# Side-chain chemistry at a nanobody interface with a Tai4 family protein

A helical surface that mixes charged and greasy side chains poses a double problem: a binder must cover the nonpolar patches without leaving nearby charges stranded. The surface here belonged to a T6SS amidase immunity protein of the Tai4 family, from an unclassified Pantoea, and the binder was a nanobody (VHH). All structures and outcomes below were computed, and none was measured at the bench.

Target sequence (possibly one domain of the protein): MFSNWLLNRCAGKVSSDKAFTDDAFKSASVWLEASHLPVDAFSEGDRLIDDYLKMDLTGSIAGNFGMLKCTLLSQCQDAETVYRKYSASHEPD

Starting nanobody: DVQLQESGGGLVQAGGSLRLSCAASGSIDSFYIIGWWRQAPGKEREFVARILFTGSIRLADSVKGRFTISIDSAENTLALQMNRLKPEDTAVYYCFADYDGFYWGQGTQVTVSS

Modelled complex:
């Protein structure tokens, strides 16, 4: 659920199309509500998103590669570390 | 950029009532989540009540039957009606919105004396 939130939240930030960004942010909010993580986990997730979107991906193909950054982020070890930190320290009741 | 400002906090005796209000700079009907969290001294911030974009309302078990959350679209405000207040309800109450980012108000102090 946290990786899905990261992907949808990030995708909303990289697009300039209003219909797409509304759908992406709305979808992220559904994943947030379905999770049992505290709000602080998602605040730390937003910091990760900002860090990943600042990356300069150099190569033979020009472009911002926003969606590539979002997919890399959603499956990276840093995302797993945030998930474990807040799921372990915030025992479900 | 969304700005949230809480009002209506204060000192009240146990059993009393208080109404908090949160004014938003953007259209409050546009937020995907809007609600109230609170933080007592020495404790983590805890959920109180929220409204989803679907209109669905959720309240924490500790406040069910005593607190009511609502939106006034005409005034562009979120409200929290708090009845039968207990000393355990003493906290700083924060307005929260989820849209294209997380937005928090500055908080308003609620103190319930016995």

Numbering is sequential along each chain and follows no antibody scheme. Substitutions were always in the nanobody, and each mutant was made from and compared with the incumbent, the best design up to that point.

## Mutant 1: Y99F and F102L

In CDR3, Tyr99 grazed target Arg9 and Phe25, while Phe102 lay against target Arg9, Leu32, Val39, Phe42 and Ser43. The modelled interaction was essentially unchanged, and the starting design stayed. Leu102 kept only Phe42, and the Phe99 backbone hydrogen-bonded to Arg9. The changes may have offset each other, or both may have mattered little.

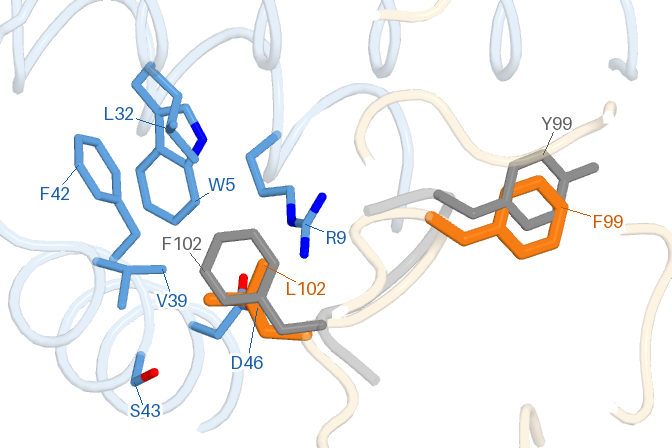
F102L and Y99F near target Arg9, Leu32, Val39 and Phe42, with old side chains gray, new ones orange and target residues blue. Dashes in these pictures mark polar contacts in a single prediction; the text goes by what most predictions agree on, which may be fewer bonds.

## Mutant 2: D98A

Asp98 in CDR3 formed a salt bridge with target Arg9 and a hydrogen bond with target Ser29. The predicted effect was neutral, and alanine was not adopted. Ala98 had no steady contact, and binder Asp100 left target Phe25. However, the backbone at binder positions 99 and 100 now hydrogen-bonded to Arg9, which plausibly compensated.

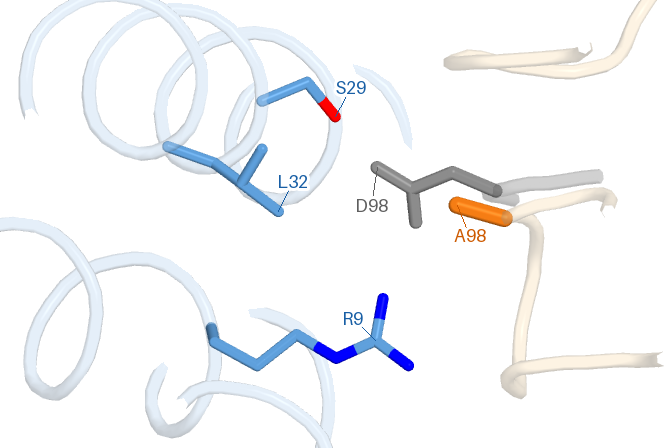
D98A with target Arg9, Ser29 and Leu32.

## Mutant 3: Y32H and Y99L

Tyr32 in CDR1 rested on target Phe25 and Lys26 and hydrogen-bonded to target Asp22, including its backbone. Tyr99 only brushed the target. The pair brought a predicted gain and became the incumbent. His32 kept Phe25 and Lys26 without the Asp22 bonds, and Leu99 skimmed Phe25. These contacts did not explain the gain, and neither substitution could be credited alone.

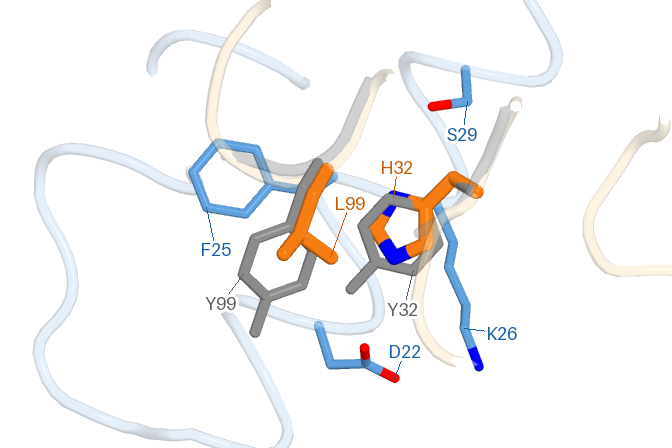
Y32H and Y99L with target Asp22, Phe25, Lys26 and Ser29.

## Mutant 4: D98Y and L99R

Asp98 engaged target Arg9 and Ser29, and Leu99 lightly touched target Phe25. The predicted loss was large, so the incumbent stood. The nanobody could no longer be placed reliably. Since alanine had been tolerated at 98, losing the acid seemed an insufficient cause. Tyrosine's bulk, or a new positive charge near Arg9, may have been responsible.

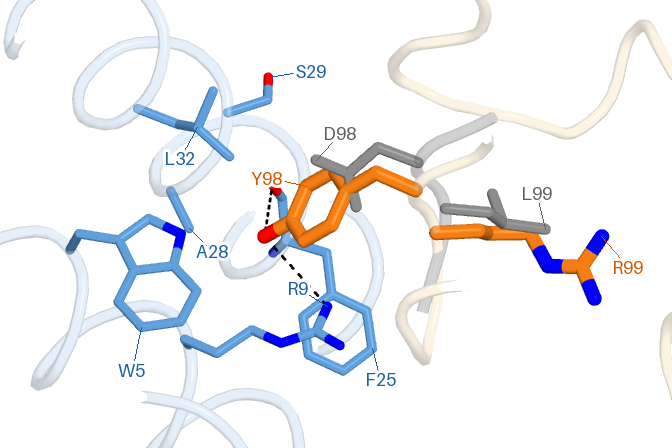
D98Y and L99R with target Trp5, Arg9, Phe25 and Ser29.

## Mutant 5: D98L and G101Q

Asp98 was the salt-bridge partner of target Arg9, which Gly101 in CDR3 just reached. The combination was computed to be strongly unfavorable and was dropped. No dependable binding geometry emerged. Leucine may have fitted poorly between the polar Arg9 and Ser29, or the loop may have needed glycine's flexibility.

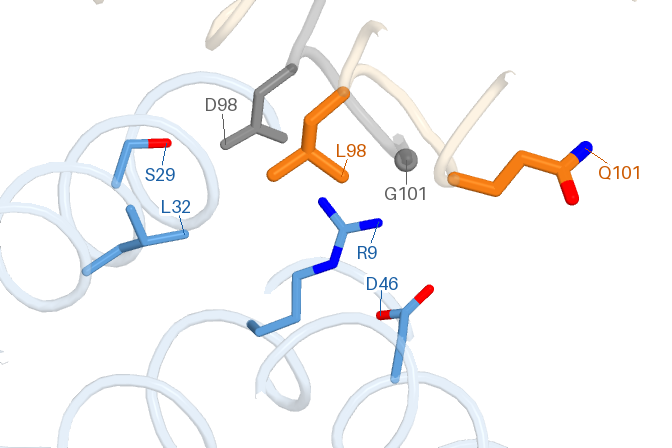
D98L and G101Q with target Arg9, Ser29, Leu32 and Asp46.

## Mutant 6: F53Y and D100S

Phe53 in CDR2 leaned on target Lys26 and Val30, and Asp100 in CDR3 on target Phe25. The modelled interaction got weaker, and neither change was kept. Tyr53 retained only Val30, Ser100 still met Phe25, and binder Ile33 gained target Leu32. The lost Lys26 contact and the lost negative charge were both possible causes.

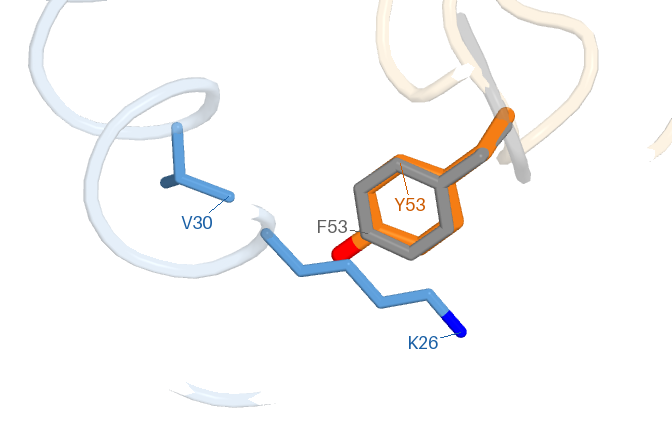
F53Y with target Lys26 and Val30.

## Mutant 7: H32F and F102L

His32 sat against target Phe25 and Lys26, and Phe102 spanned the patch around target Val39 and Phe42. The predicted effect was negative, leaving the incumbent in place. Phe32 added target Ser29, while Leu102 reached only Phe42 and Ser43. Because F102L had appeared in a neutral mutant, suspicion fell on the loss of histidine's polar ring, though this pair could not establish that.

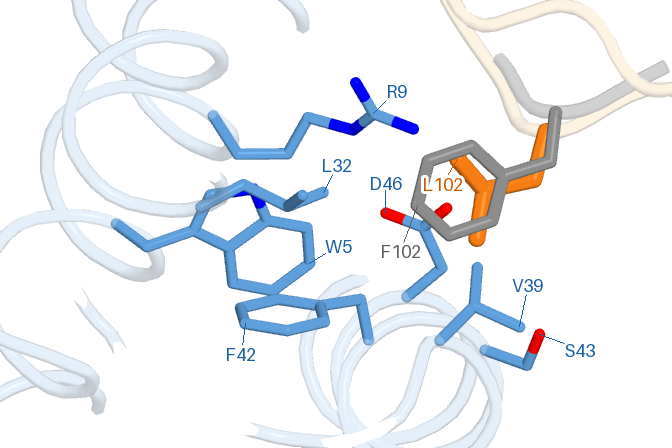
F102L with target Arg9, Leu32, Val39, Phe42 and Ser43.

## Mutant 8: F31I

Phe31 in CDR1 had no lasting contact with the target. Isoleucine was predicted to strengthen binding and was carried forward. Ile31 had no such contact either, so any benefit was presumably indirect, perhaps through the shape of the loop.

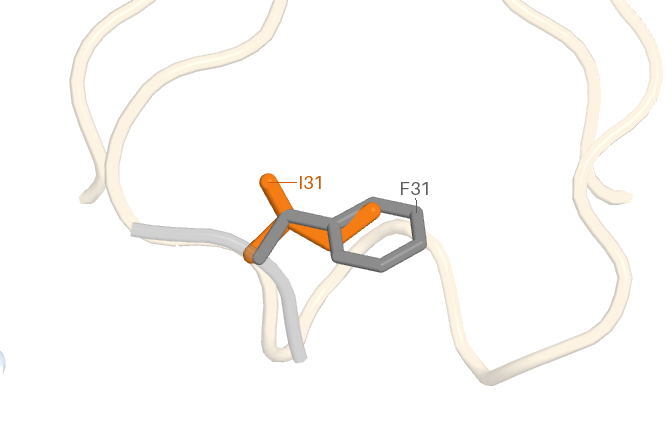
F31I, with no target residue close enough to be drawn.

## Mutant 9: R58T

Arg58 in CDR2 formed a salt bridge with target Glu33. Predicted binding stayed about level, and arginine was retained. Thr58 hydrogen-bonded to the same glutamate. A neutral donor apparently sufficed, perhaps because binder Arg50 still supplied a countercharge.

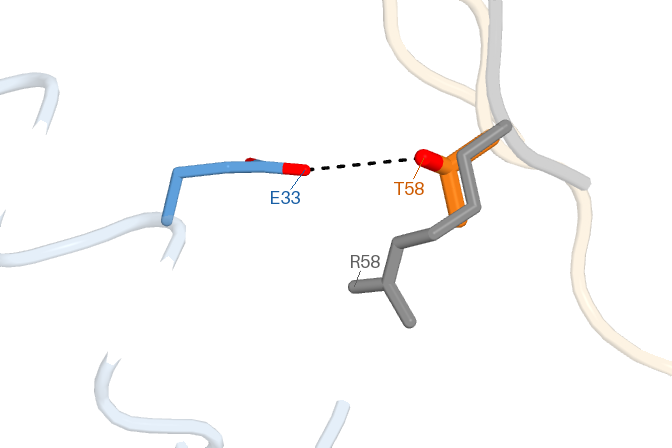
R58T with target Glu33.

## Mutant 10: I33T

Ile33 in CDR1 pressed against target Ser29. The result was a predicted loss, and the mutant was set aside. Thr33 only grazed Ser29. Binder His32, which by now both touched and hydrogen-bonded to Ser29, lost those interactions and bonded to target Asp22. Isoleucine's nonpolar bulk may have helped position its neighbor.

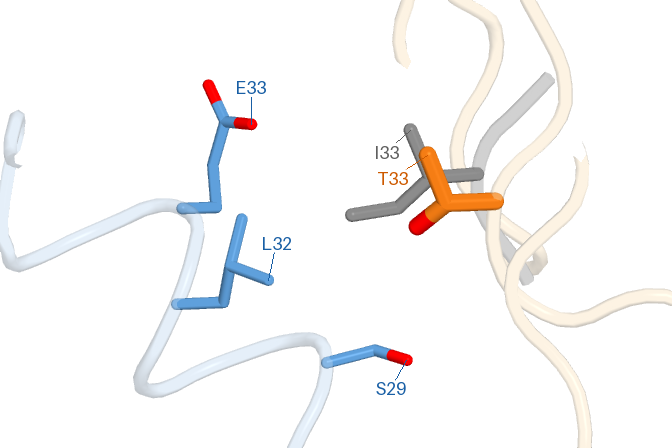
I33T with target Ser29, Leu32 and Glu33.

## Mutant 11: R50G and F102L

Arg50 in CDR2 lay along target Glu33 and formed a salt bridge with it, while Phe102 covered the patch around target Phe42. The pair was predicted to weaken binding severely and was discarded. The complex had no trustworthy arrangement. R50G was the likelier cause, since it removed both charge and bulk beside Glu33, but it was not tested alone.

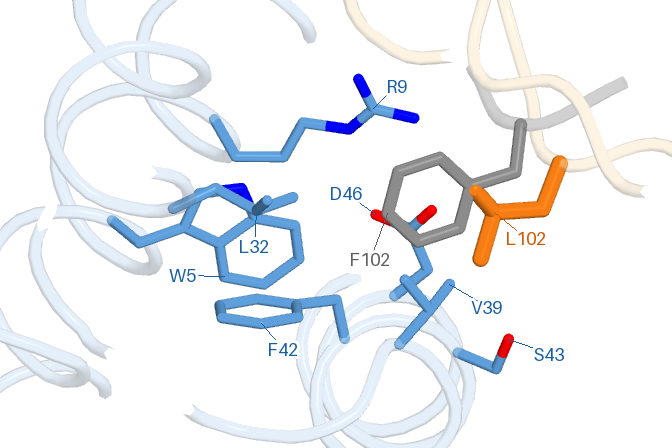
F102L with target Trp5, Arg9, Val39 and Phe42.

## Mutant 12: L52F

Leu52 in CDR2 contacted target Glu33. The modelled interaction got much stronger, making this the new incumbent. Phe52 spread across target Ser29, Val30 and Glu33. Binder Ile33 gave up Ser29, and Arg50 kept its salt bridge but no longer lay along Glu33. The broad ring probably covered this stretch of helix better than leucine could.

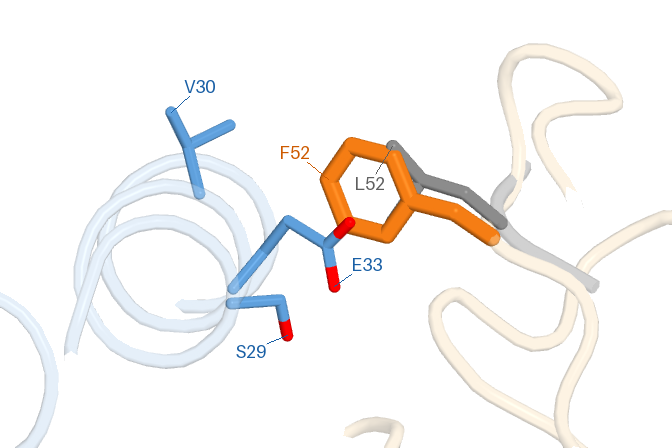
L52F with target Ser29, Val30 and Glu33.

## Mutant 13: D100V

Asp100 rested against target Phe25. Valine was computed to be unfavorable and was not kept. Val100 still touched Phe25, so the contacts offered no explanation. With serine also part of an earlier predicted loss, aspartate's charge or its influence on the loop may have mattered.

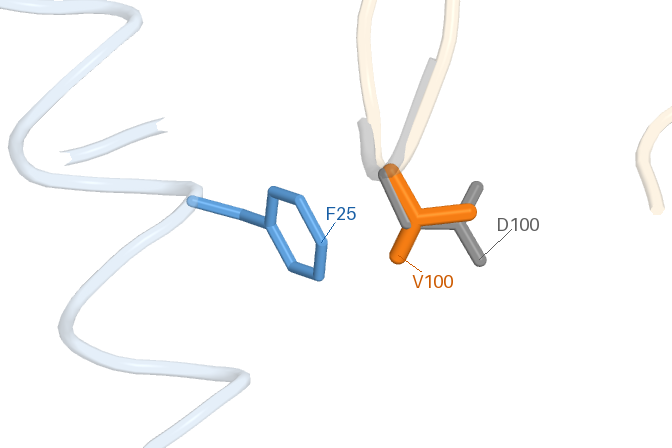
D100V with target Phe25.

## Mutant 14: H32L

His32 contacted target Phe25, Lys26 and Ser29, and hydrogen-bonded to Ser29. A large predicted loss followed, and histidine stayed. Leu32 of the binder touched the same residues but could not make the bond. Elsewhere, Asp98 lost its own bond to Ser29 and Phe102 left target Arg9, while Ile33 gained target Leu32 and framework Trp37 gained target Asp93. As with phenylalanine, nonpolar contact seemed a poor replacement for a polar ring.

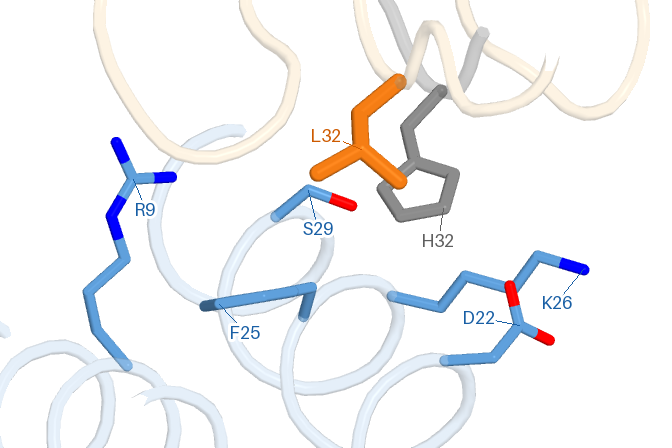
H32L with target Arg9, Asp22, Phe25, Lys26 and Ser29.

## Mutant 15: F102L

Phe102 now touched target Arg9, Leu32, Val39 and Phe42. Made alone, the substitution had no appreciable predicted effect, and the incumbent remained. Leu102 contacted Phe42 and Ser43, suggesting that a smaller hydrophobe was enough. This pointed further toward H32F and R50G as the causes of the earlier losses, although those backgrounds differed.

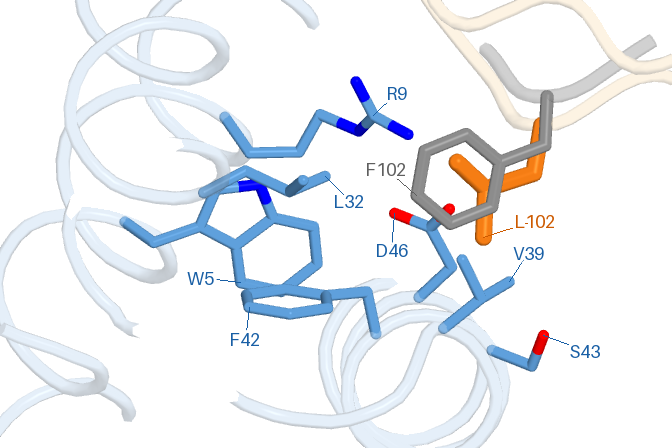
F102L with target Leu32, Val39, Phe42 and Ser43.

## Mutant 16: F52D and G101L

Phe52 covered target Ser29, Val30 and Glu33, and Gly101 sat at the fringe of target Arg9. The predicted effect was strongly negative, and both changes were dropped. Asp52 put a negative charge beside Glu33, while Leu101 brushed Arg9 and target Lys13. Binder Ile33 and Arg50 closed in on Glu33, but His32, Phe96 and Phe102 each lost contact with part of the target. Repulsion and the missing ring were plausible causes, as was replacing glycine.

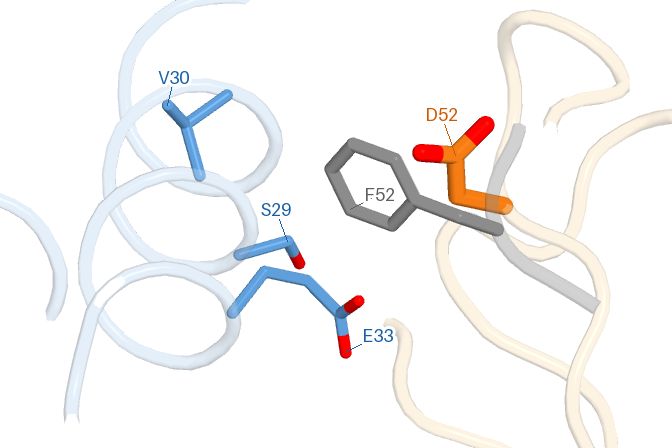
F52D with target Ser29, Val30 and Glu33.

## Mutant 17: D100G and F102H

Asp100 lay on target Phe25, and Phe102 on the largely nonpolar patch around target Val39. The modelled interaction became far weaker, and the incumbent held. The nanobody's position was too uncertain to assign contacts. Glycine may have loosened CDR3, or histidine may have been too polar for a patch that accepted leucine.

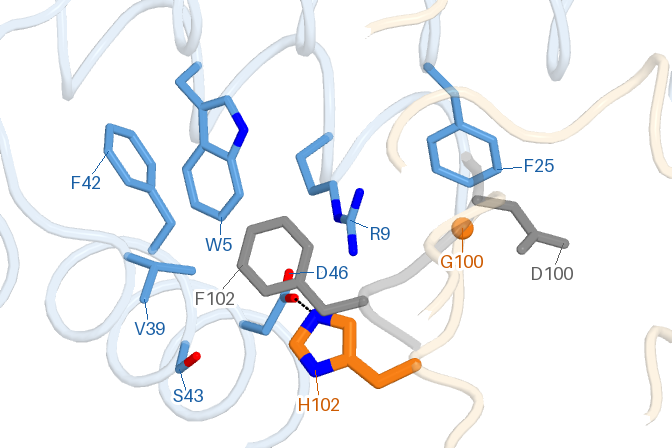
F102H and D100G with target Arg9, Phe25, Val39 and Phe42.

## What the predictions favor

The best design was mutant 12, carrying F31I, Y32H, L52F and Y99L. Its predicted binding was much stronger than that of the start, and its interface was modelled with confidence.

Final nanobody: DVQLQESGGGLVQAGGSLRLSCAASGSIDSIHIIGWWRQAPGKEREFVARIFFTGSIRLADSVKGRFTISIDSAENTLALQMNRLKPEDTAVYYCFADLDGFYWGQGTQVTVSS

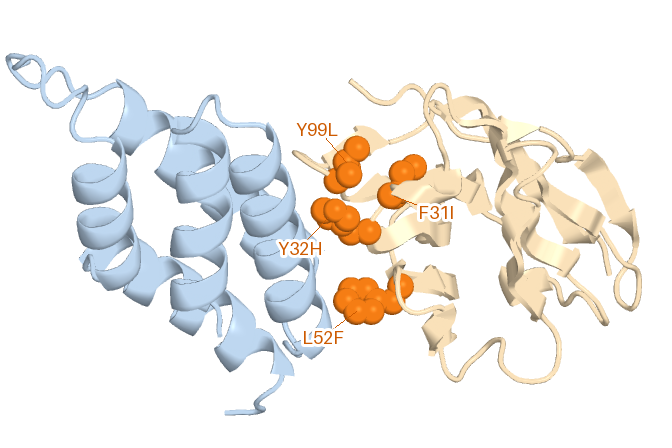
The final complex, with the target pale blue, the binder pale orange and side chains that differ from the start as orange spheres.

Along the target helix from Phe25 to Glu33, the predictions favored rings: a polar histidine at binder position 32 that could bond to Ser29, and phenylalanines at 52 and 53 over Val30. Isoleucine was preferred to phenylalanine at 31 and to threonine at 33. Target Glu33 appeared to want binder Arg50, whereas position 58 accepted a neutral hydrogen-bond donor.

Target Val39 and Phe42 were met by hydrophobic side chains from binder Trp37, Phe96 and position 102, where phenylalanine or leucine served. Near target Arg9 and Phe25, the predictions favored aspartate or alanine at binder position 98, aspartate at 100 and, less certainly, glycine at 101.

They argued against a purely nonpolar residue at binder position 32, threonine at 33 and valine at 100. On evidence from paired substitutions only, they also disfavored an acid at 52, removal of Arg50, bulky residues at 98 or 101, arginine at 99 and histidine at 102.